# A helical minibinder against a Nitrospirota phosphatase domain

The most distinctive residue of this site is a loop phenylalanine, which sits beside a glutamine and near the target's N-terminal segment. The target is a tyrosine-specific protein phosphatase domain-containing protein from a Nitrospirota bacterium, and the binder was a helical miniprotein of 75 residues. Every structure and binding effect described here was a computational prediction, not a measurement.

Target sequence: MHPINEFLAVGNAQDAAKPAQFITVVLNVAAENEVAPPAGRAYTWIPFKEFAEADPVQLDEAVEWLEQREKGNRLIVCCRAGMGRSVSVAIAYLCLVKAMLYEEAVKLVSARRPGATPLPNLEATICFVKTLRDKRNGKT

Starting binder: QLRITEAEFAEHRRDLLAYLEWFDLFKPPGMTEAEERRAHDALVDEAWPGLTRADRRFLKRERHRLHRARKRRQQ

This is the structural model for those sequences.
Amino acid sequence: MHPINEFLAVGNAQDAAKPAQFITVVLNVAAENEVAPPAGRAYTWIPFKEFAEADPVQLDEAVEWLEQREKGNRLIVCCRAGMGRSVSVAIAYLCLVKAMLYEEAVKLVSARRPGATPLPNLEATICFVKTLRDKRNGKT
Amino acid sequence: QLRITEAEFAEHRRDLLAYLEWFDLFKPPGMTEAEERRAHDALVDEAWPGLTRADRRFLKRERHRLHRARKRRQQ
């Protein structure tokens, strides 16, 4: 796994199935790899397709689920290899929750996870998710 | 005494090291070494009740290695 910030890491399919002992929150975003929930952890599965644009409703759900569980936890977002879907969720989290500029979030995640390959059109998808979040929070 | 496989032992050591490295990357600035040790030991004790003496020696060696690496980055 690869830590992205103080609370969040990205990981592969094995990290979803057998998370490190100190990981308390697991988000699996690999559509092809549903695993049994790891014991003693918060776990959810939000299935993203490999190599495709993220569904903005699912990306919003993923980021919100992580945000709600940030405090007091070490969190991991997992896909098959930990390079595409998981890093895309991590980039979205940094932009939407930590208010980071997209280019800065991509640089940070790529420095922490060598071989990071954000999903197609990720910046545009994040911008759309921002409008969904603003509407939900009464901002228009 | 519980026996574990070589693979299980390697996984356990990997988790210990991964936690230490994560803590080191993002720990609050300005901590003394004694403060770092206490904070790390408290979190590890919660996550791994009953760490062996060998595990604690491993963590001590790895913490020292990380201190040397930080000094090189600050040149």
């Amino acid at each position: 796994m690869h830590p992205i910030n103080e609370f969040l890491a990205v990981g592969n399919a094995q990290d979803a199935a057998k998370p490190a002992q100190f990981i308390t929150v697991v988000l699996n975003v690999a559509a092809e790899n549903e695993v049994a929930p790891p014991a003693g952890r918060a776990y959810t599965w939000i299935p993203f397709k490999e190599f495709a644009e993220a569904d903005p409703v699912q990306l919003d759900e993923a980021v919100e689920w992580l945000e709600q569980r940030e405090k007091g936890n070490r969190l991991i977002v997992c896909c098959r290899a930990g390079m595409g879907r998981s890093v895309s969720v991590a980039i979205a989290y940094l932009c939407l929750v930590k208010a980071m500029l997209y280019e800065e979030a991509v640089k940070l995640v790529s420095a922490r996870r060598p071989g990071a390959t954000p999903l197609p059109n990720l910046e545009a998808t994040i911008c759309f998710v921002k409008t969904l979040r603003d509407k939900r929070n009464g901002k228009t | 005494q519980l026996r574990i496989t070589e693979a299980e032992f390697a996984e356990h050591r990997r988790d210990l090291l991964a936690y230490l490295e994560w803590f080191d990357l993002f720990k609050p600035p300005g901590m003394t070494e004694a403060e770092e040790r206490r904070a790390h030991d408290a979190l590890v004790d919660e996550a791994w009740p009953g760490l062996t003496r060998a595990d604690r020696r491993f963590l001590k060696r790895e913490r020292h290695r990380l201190h040397r690496a930080r000094k090189r980055r600050q040149q």

That phenylalanine is target F22. In the starting model, it was met by A18, Y19 and W22 of the binder's first helix, A47 of the second helix and W48 of the following loop. Binder H12, D15 and W48 hydrogen-bonded to target Q21, while binder W22 and F26 lay against the N-terminal segment. Each round made one replacement in the current lead, the best design up to that point, and compared the two.

## The aromatic residues of the binder

Round 1 tried F26L, and the starting design was predicted to remain by far the better binder. Binder F26 had rested against target I4, N5 and E6, but with leucine there the complex could not be modelled reliably. Leucine is hydrophobic too, so the loss suggested that this stretch of loop needed the breadth of a ring.

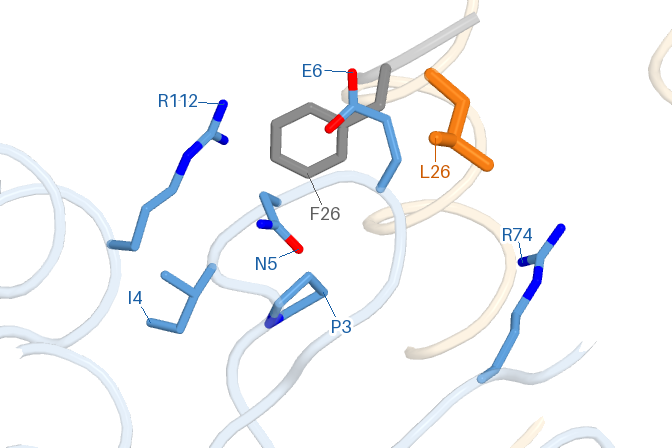
F26L near target P3, I4, N5, E6, R74 and R112, with the old side chain in gray, the new one in orange and target residues in blue. Each close-up shows one of several predicted models, with close polar atoms joined by dashes; a bond that most other predictions lack is treated as absent in the text.

For the W48F variant of round 2, predicted affinity improved greatly. The tryptophan had leaned on target Q21 and F22 and hydrogen-bonded to Q21. Phenylalanine gave up the bond but stayed against both residues, and binder D15 now also reached target F22. A smaller ring may have let the binder settle more comfortably around this loop. W48F was carried forward as the current lead.

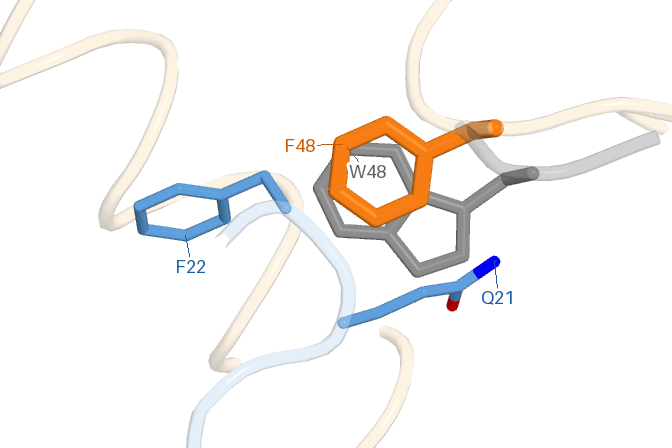
W48F beside target Q21 and F22.

## Along the two helices

In round 3, E11K appeared to leave the binder much worse at binding the target in the model. Binder E11, on the first helix, had formed a salt bridge with target K18. The lysine only grazed target P19 and Q21, and binder F48 lost its contact with target F22. The likely cause was the charge reversal, which removed an attraction and brought a positive group toward K18.

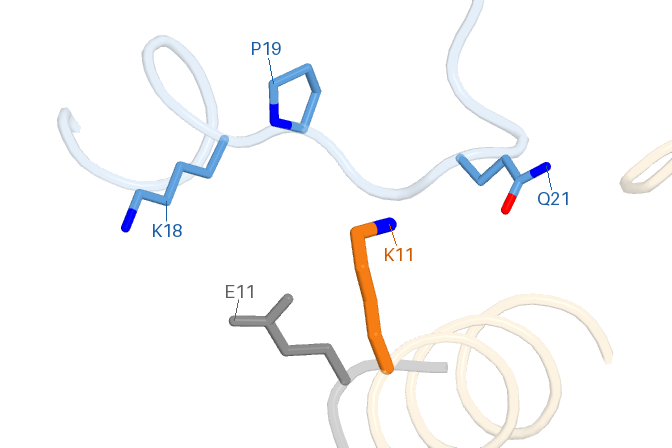
E11K with target K18, P19 and Q21.

Following A34E in round 4, predicted binding was essentially unaltered. Neither alanine nor glutamate at this position on the binder's second helix made lasting contact with the target, so the added charge presumably had nothing to act on. The lead kept its alanine.

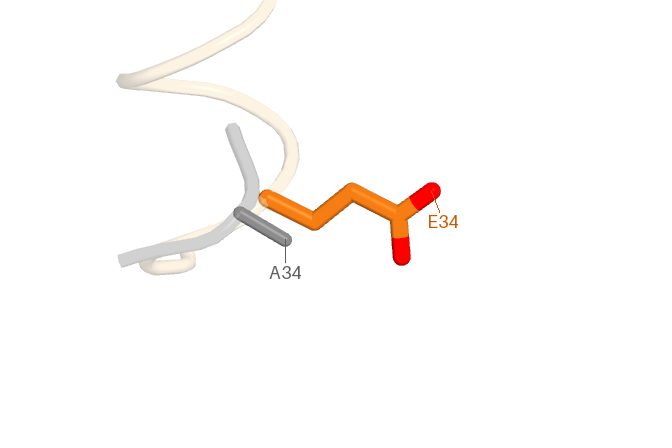
A34E, with no target residue near enough to be drawn.

Round 5 introduced D15F, which was predicted to fall far short of the current lead. Binder D15 had fitted against target A20 and F22 and hydrogen-bonded to the backbone of Q21. The phenylalanine variant gave no trustworthy docked arrangement. A large ring cannot make that bond, and it was probably too bulky for a position so close to the target's main chain.

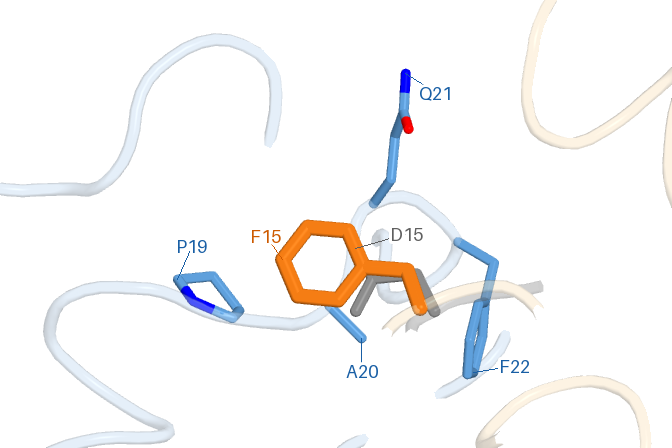
D15F among target P19, A20, Q21 and F22.

## Against the target's N-terminal segment

For F26Y, in round 6, computed affinity declined steeply. In the current lead, binder F26 covered target P3, I4, N5 and E6. Tyrosine kept all of these and added hydrogen bonds to the backbone of target I4 and to R112, while binder L25 lost touch with R112. The contacts did not readily explain so large a drop. Perhaps accommodating the hydroxyl cost more than its bonds repaid.

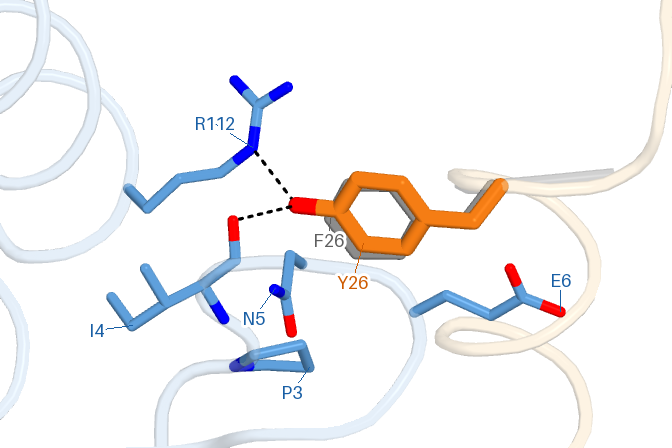
F26Y alongside target P3, I4, N5, E6 and R112.

Round 7 modelled F26E, which appeared to make a far poorer binder. The ring's contacts with target P3 through E6 gave way to a complex too uncertain to interpret. Glutamate lacks a broad nonpolar face and would bring a negative charge near target E6, either of which could have hurt.

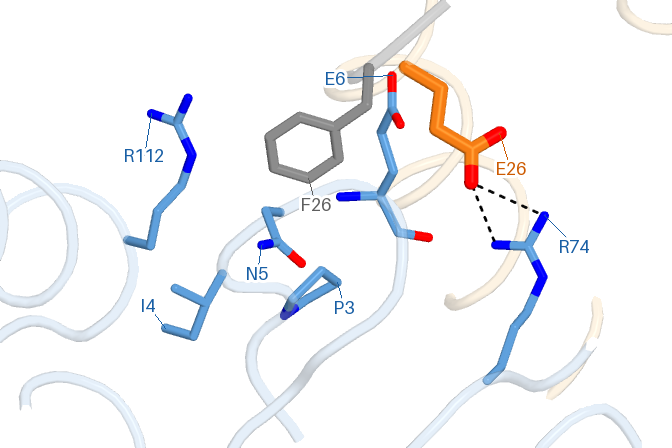
F26E near target P3, I4, N5, E6, R74 and R112.

Following W22N in round 8, predicted binding was severely reduced. Binder W22 had spanned target M1, P3, E6, F7, L8, A9, F22, I23 and R74, and had hydrogen-bonded to the backbone of N5. With asparagine, the binder could not be placed with any assurance. The indole seemed to be the central anchor, filling a largely hydrophobic hollow while satisfying a backbone group. Asparagine can form hydrogen bonds but could hardly fill that space.

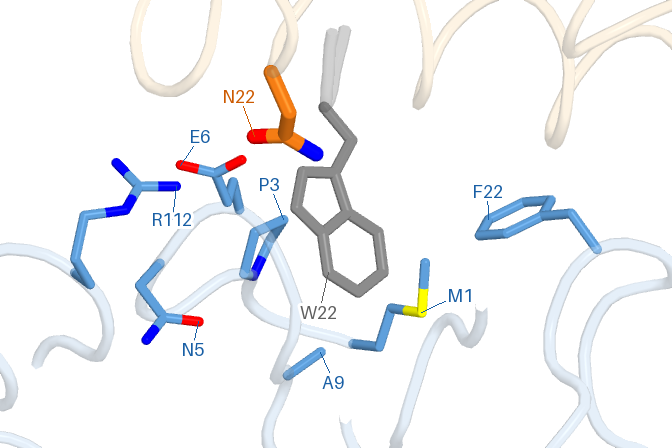
W22N, laid onto the earlier design's pose, with target M1, P3, N5, E6, A9, F22 and R112.

## Around target Q21 and R74

With H12E, in round 9, the current lead was expected to stay well ahead as a binder. Binder H12, on the first helix, only brushed target Q21 in this lead, and glutamate did the same. The contacts therefore left the large loss unexplained.

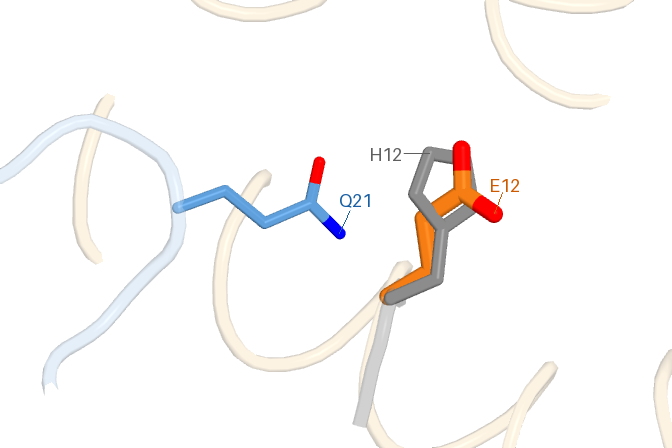
H12E next to target Q21.

For the D15M variant of round 10, modelled affinity fell sharply. Methionine retained the aspartate's contact with target A20, but lost both the contact with F22 and the hydrogen bond to the Q21 backbone. The salt bridge from binder E11 to target K18 disappeared as well. As with phenylalanine, a larger nonpolar side chain seemed to fit poorly here, and this one may have displaced the neighboring part of the helix.

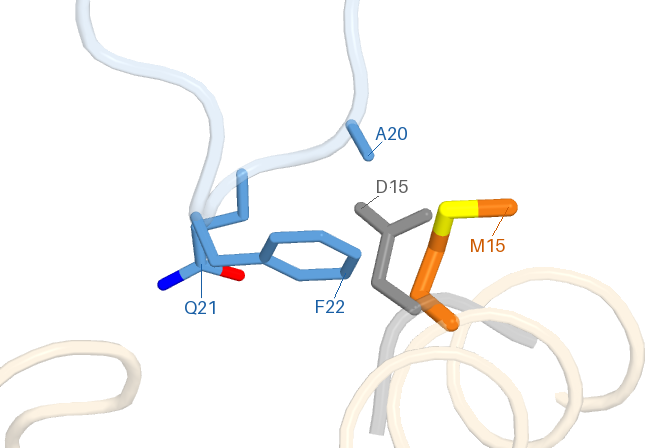
D15M with target A20, Q21 and F22.

In the round 11 model, L43A left the binder about as good at binding the target as before. Binder L43, on the second helix, had only skimmed target R74, and alanine made no consistent contact. Elsewhere, binder D15 gained a hydrogen bond to target Q21 and lost its contact with F22. The leucine apparently contributed little, and the replacement was not kept.

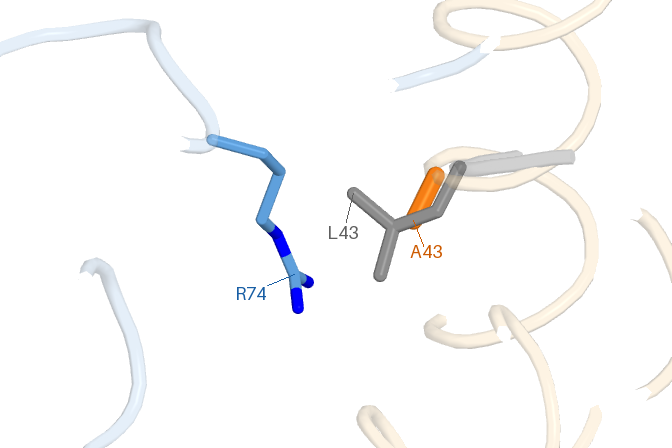
L43A near target R74.

Following Y19R in round 12, computed binding was much weaker. Binder Y19 had lain against target F22 and R74. Arginine still touched F22 but placed its positive charge close to R74, and binder F48 came away from target F22. An aromatic ring can sit favorably against both a phenylalanine and an arginine, so the loss plausibly combined poorer packing with repulsion.

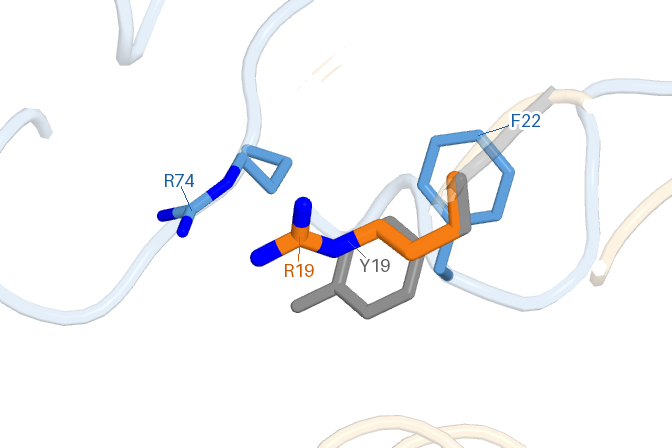
Y19R with target F22 and R74.

## The flanks of the central tryptophan

Round 13 returned to F26L, now alongside F48, and the current lead was predicted to be the better binder. The loss was clear, though smaller than in round 1. Of target P3 through E6, leucine reached only N5. Binder D15 also lost target F22, and binder Y19 lost R74. Taken with tyrosine and glutamate, this suggested that position 26 needed a broad ring with no polar group attached.

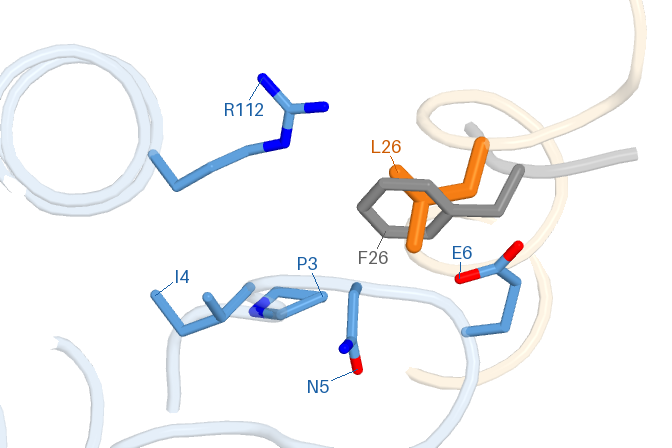
F26L beside target P3, I4, N5, E6 and R112.

For L43M, in round 14, predicted affinity held roughly steady. Methionine made the same glancing contact with target R74 as leucine had. With alanine also tolerated, side-chain size seemed to matter little at this edge of the interface. The lead retained L43.

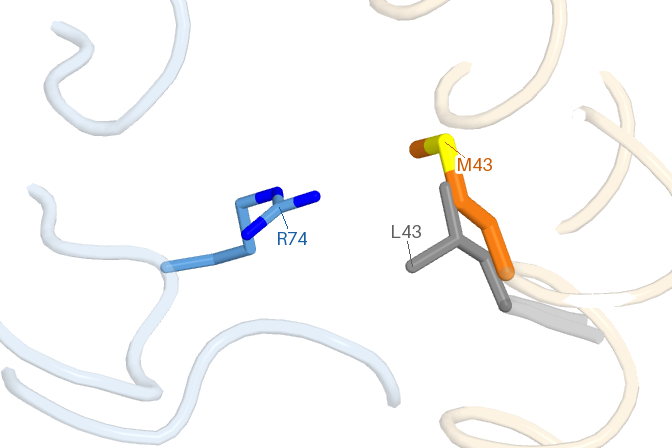
L43M near target R74.

## The loop carrying target Q21 and F22

In round 15, F48M appeared to leave the modelled binder far worse at binding the target. Binder F48 had been seated against target Q21 and F22, whereas methionine found no stable contact. Binder H12 moved against Q21, and binder L25 lost target R112. A flexible hydrophobic chain was apparently no substitute for a flat, rigid ring.

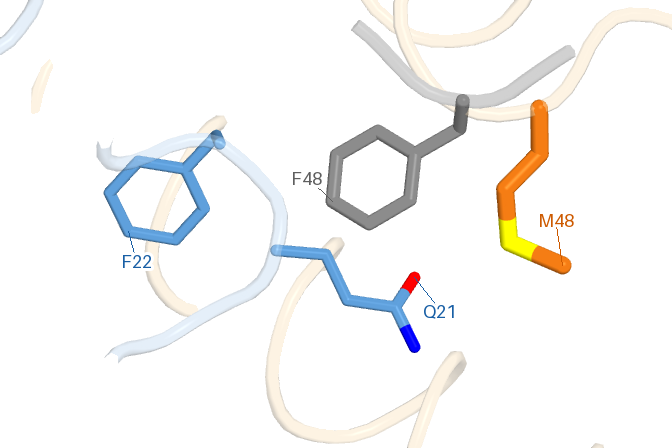
F48M beside target Q21 and F22.

Following F48K in round 16, predicted binding was again greatly reduced. Lysine hydrogen-bonded to target Q21 but did not reproduce the ring's packing against Q21 and F22. Tryptophan had also bonded to Q21 and had been outdone by phenylalanine, so a good fit of the ring seemed to count for more than that bond.

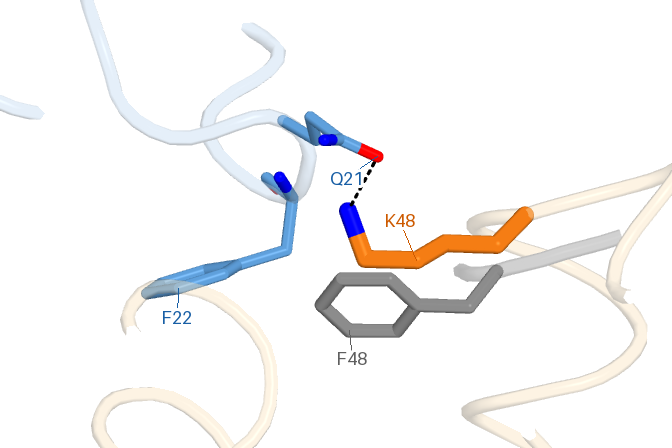
F48K beside target Q21 and F22.

Round 17 tested D15A, and the current lead was expected to remain the better binder. Alanine kept the contact with target F22 but lost A20 and the hydrogen bond to the Q21 backbone, while the backbone of binder A47 gained a bond to Q21. The decline was milder than with phenylalanine or methionine. Position 15 apparently tolerated a smaller side chain better than a larger one, with the compact, polar aspartate best of those tried.

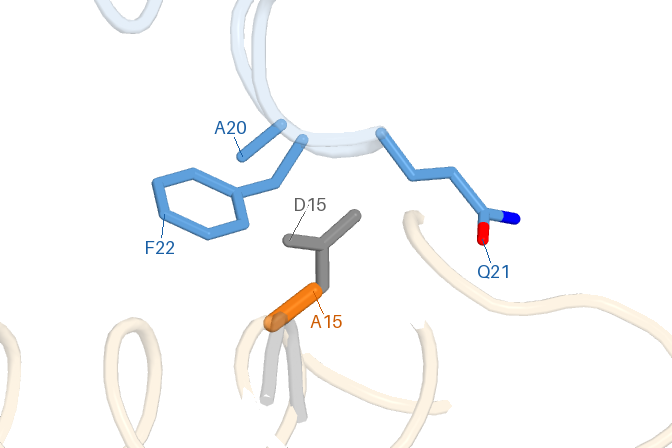
D15A with target A20, Q21 and F22.

For the F48Y variant of round 18, predicted affinity improved, though less dramatically than with W48F. Tyrosine preserved the ring's contacts with target Q21 and F22, and the backbone of binder A47 gained a hydrogen bond to Q21. Binder D15 lost its bond to the Q21 backbone, and both D15 and binder A18 lost contact with target F22. No hydrogen bond from the new hydroxyl to the target appeared, so the gain may have come from a small shift in how the binder sat. F48Y was carried forward.

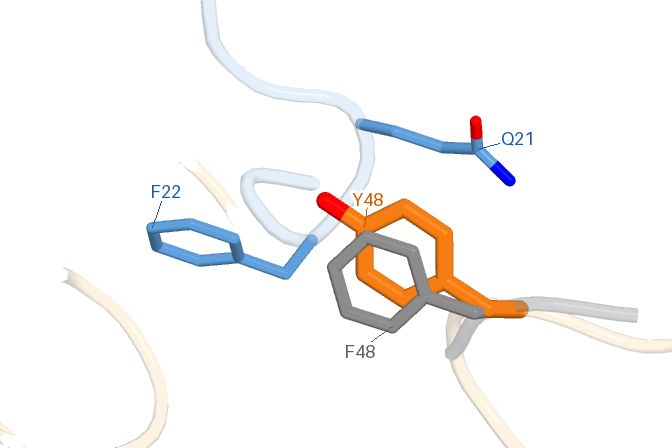
F48Y beside target Q21 and F22.

## What the target wants from a binder

The best design was the F48Y variant, which differed from the start only by W48Y. It was predicted to bind far better than the starting design, and its interface was modelled with confidence.

Final binder: QLRITEAEFAEHRRDLLAYLEWFDLFKPPGMTEAEERRAHDALVDEAYPGLTRADRRFLKRERHRLHRARKRRQQ

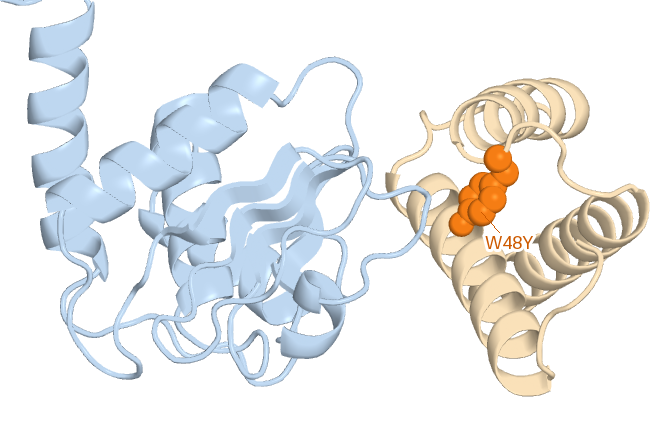
The whole final complex, with the target in pale blue, the binder in pale orange and the side chain that differs from the start as orange spheres.

The predictions favored an interface carried by aromatic side chains. Binder W22 filled the hollow between the target's N-terminal segment and F22, and plain phenylalanine suited binder position 26 against target P3 through E6. Binder Y19 bridged target F22 and R74. At binder position 48, a single ring against target Q21 and F22 did best, with tyrosine ahead of phenylalanine and both well ahead of tryptophan.

Around these rings, the predictions favored glutamate at binder position 11, opposite target K18, and aspartate at position 15, beside target A20, even though its bond to the Q21 backbone was absent from the best design. Histidine was preferred to glutamate at binder position 12, for reasons that stayed unclear. Binder positions 34 and 43 tolerated the replacements tried.

The models argued against exchanging any of the rings for a non-aromatic side chain, adding bulk at binder position 15, or placing positive charge opposite target K18 or R74. Extra hydrogen bonds were no guarantee of better predicted binding: the same added hydroxyl helped at binder position 48 and did great harm at position 26.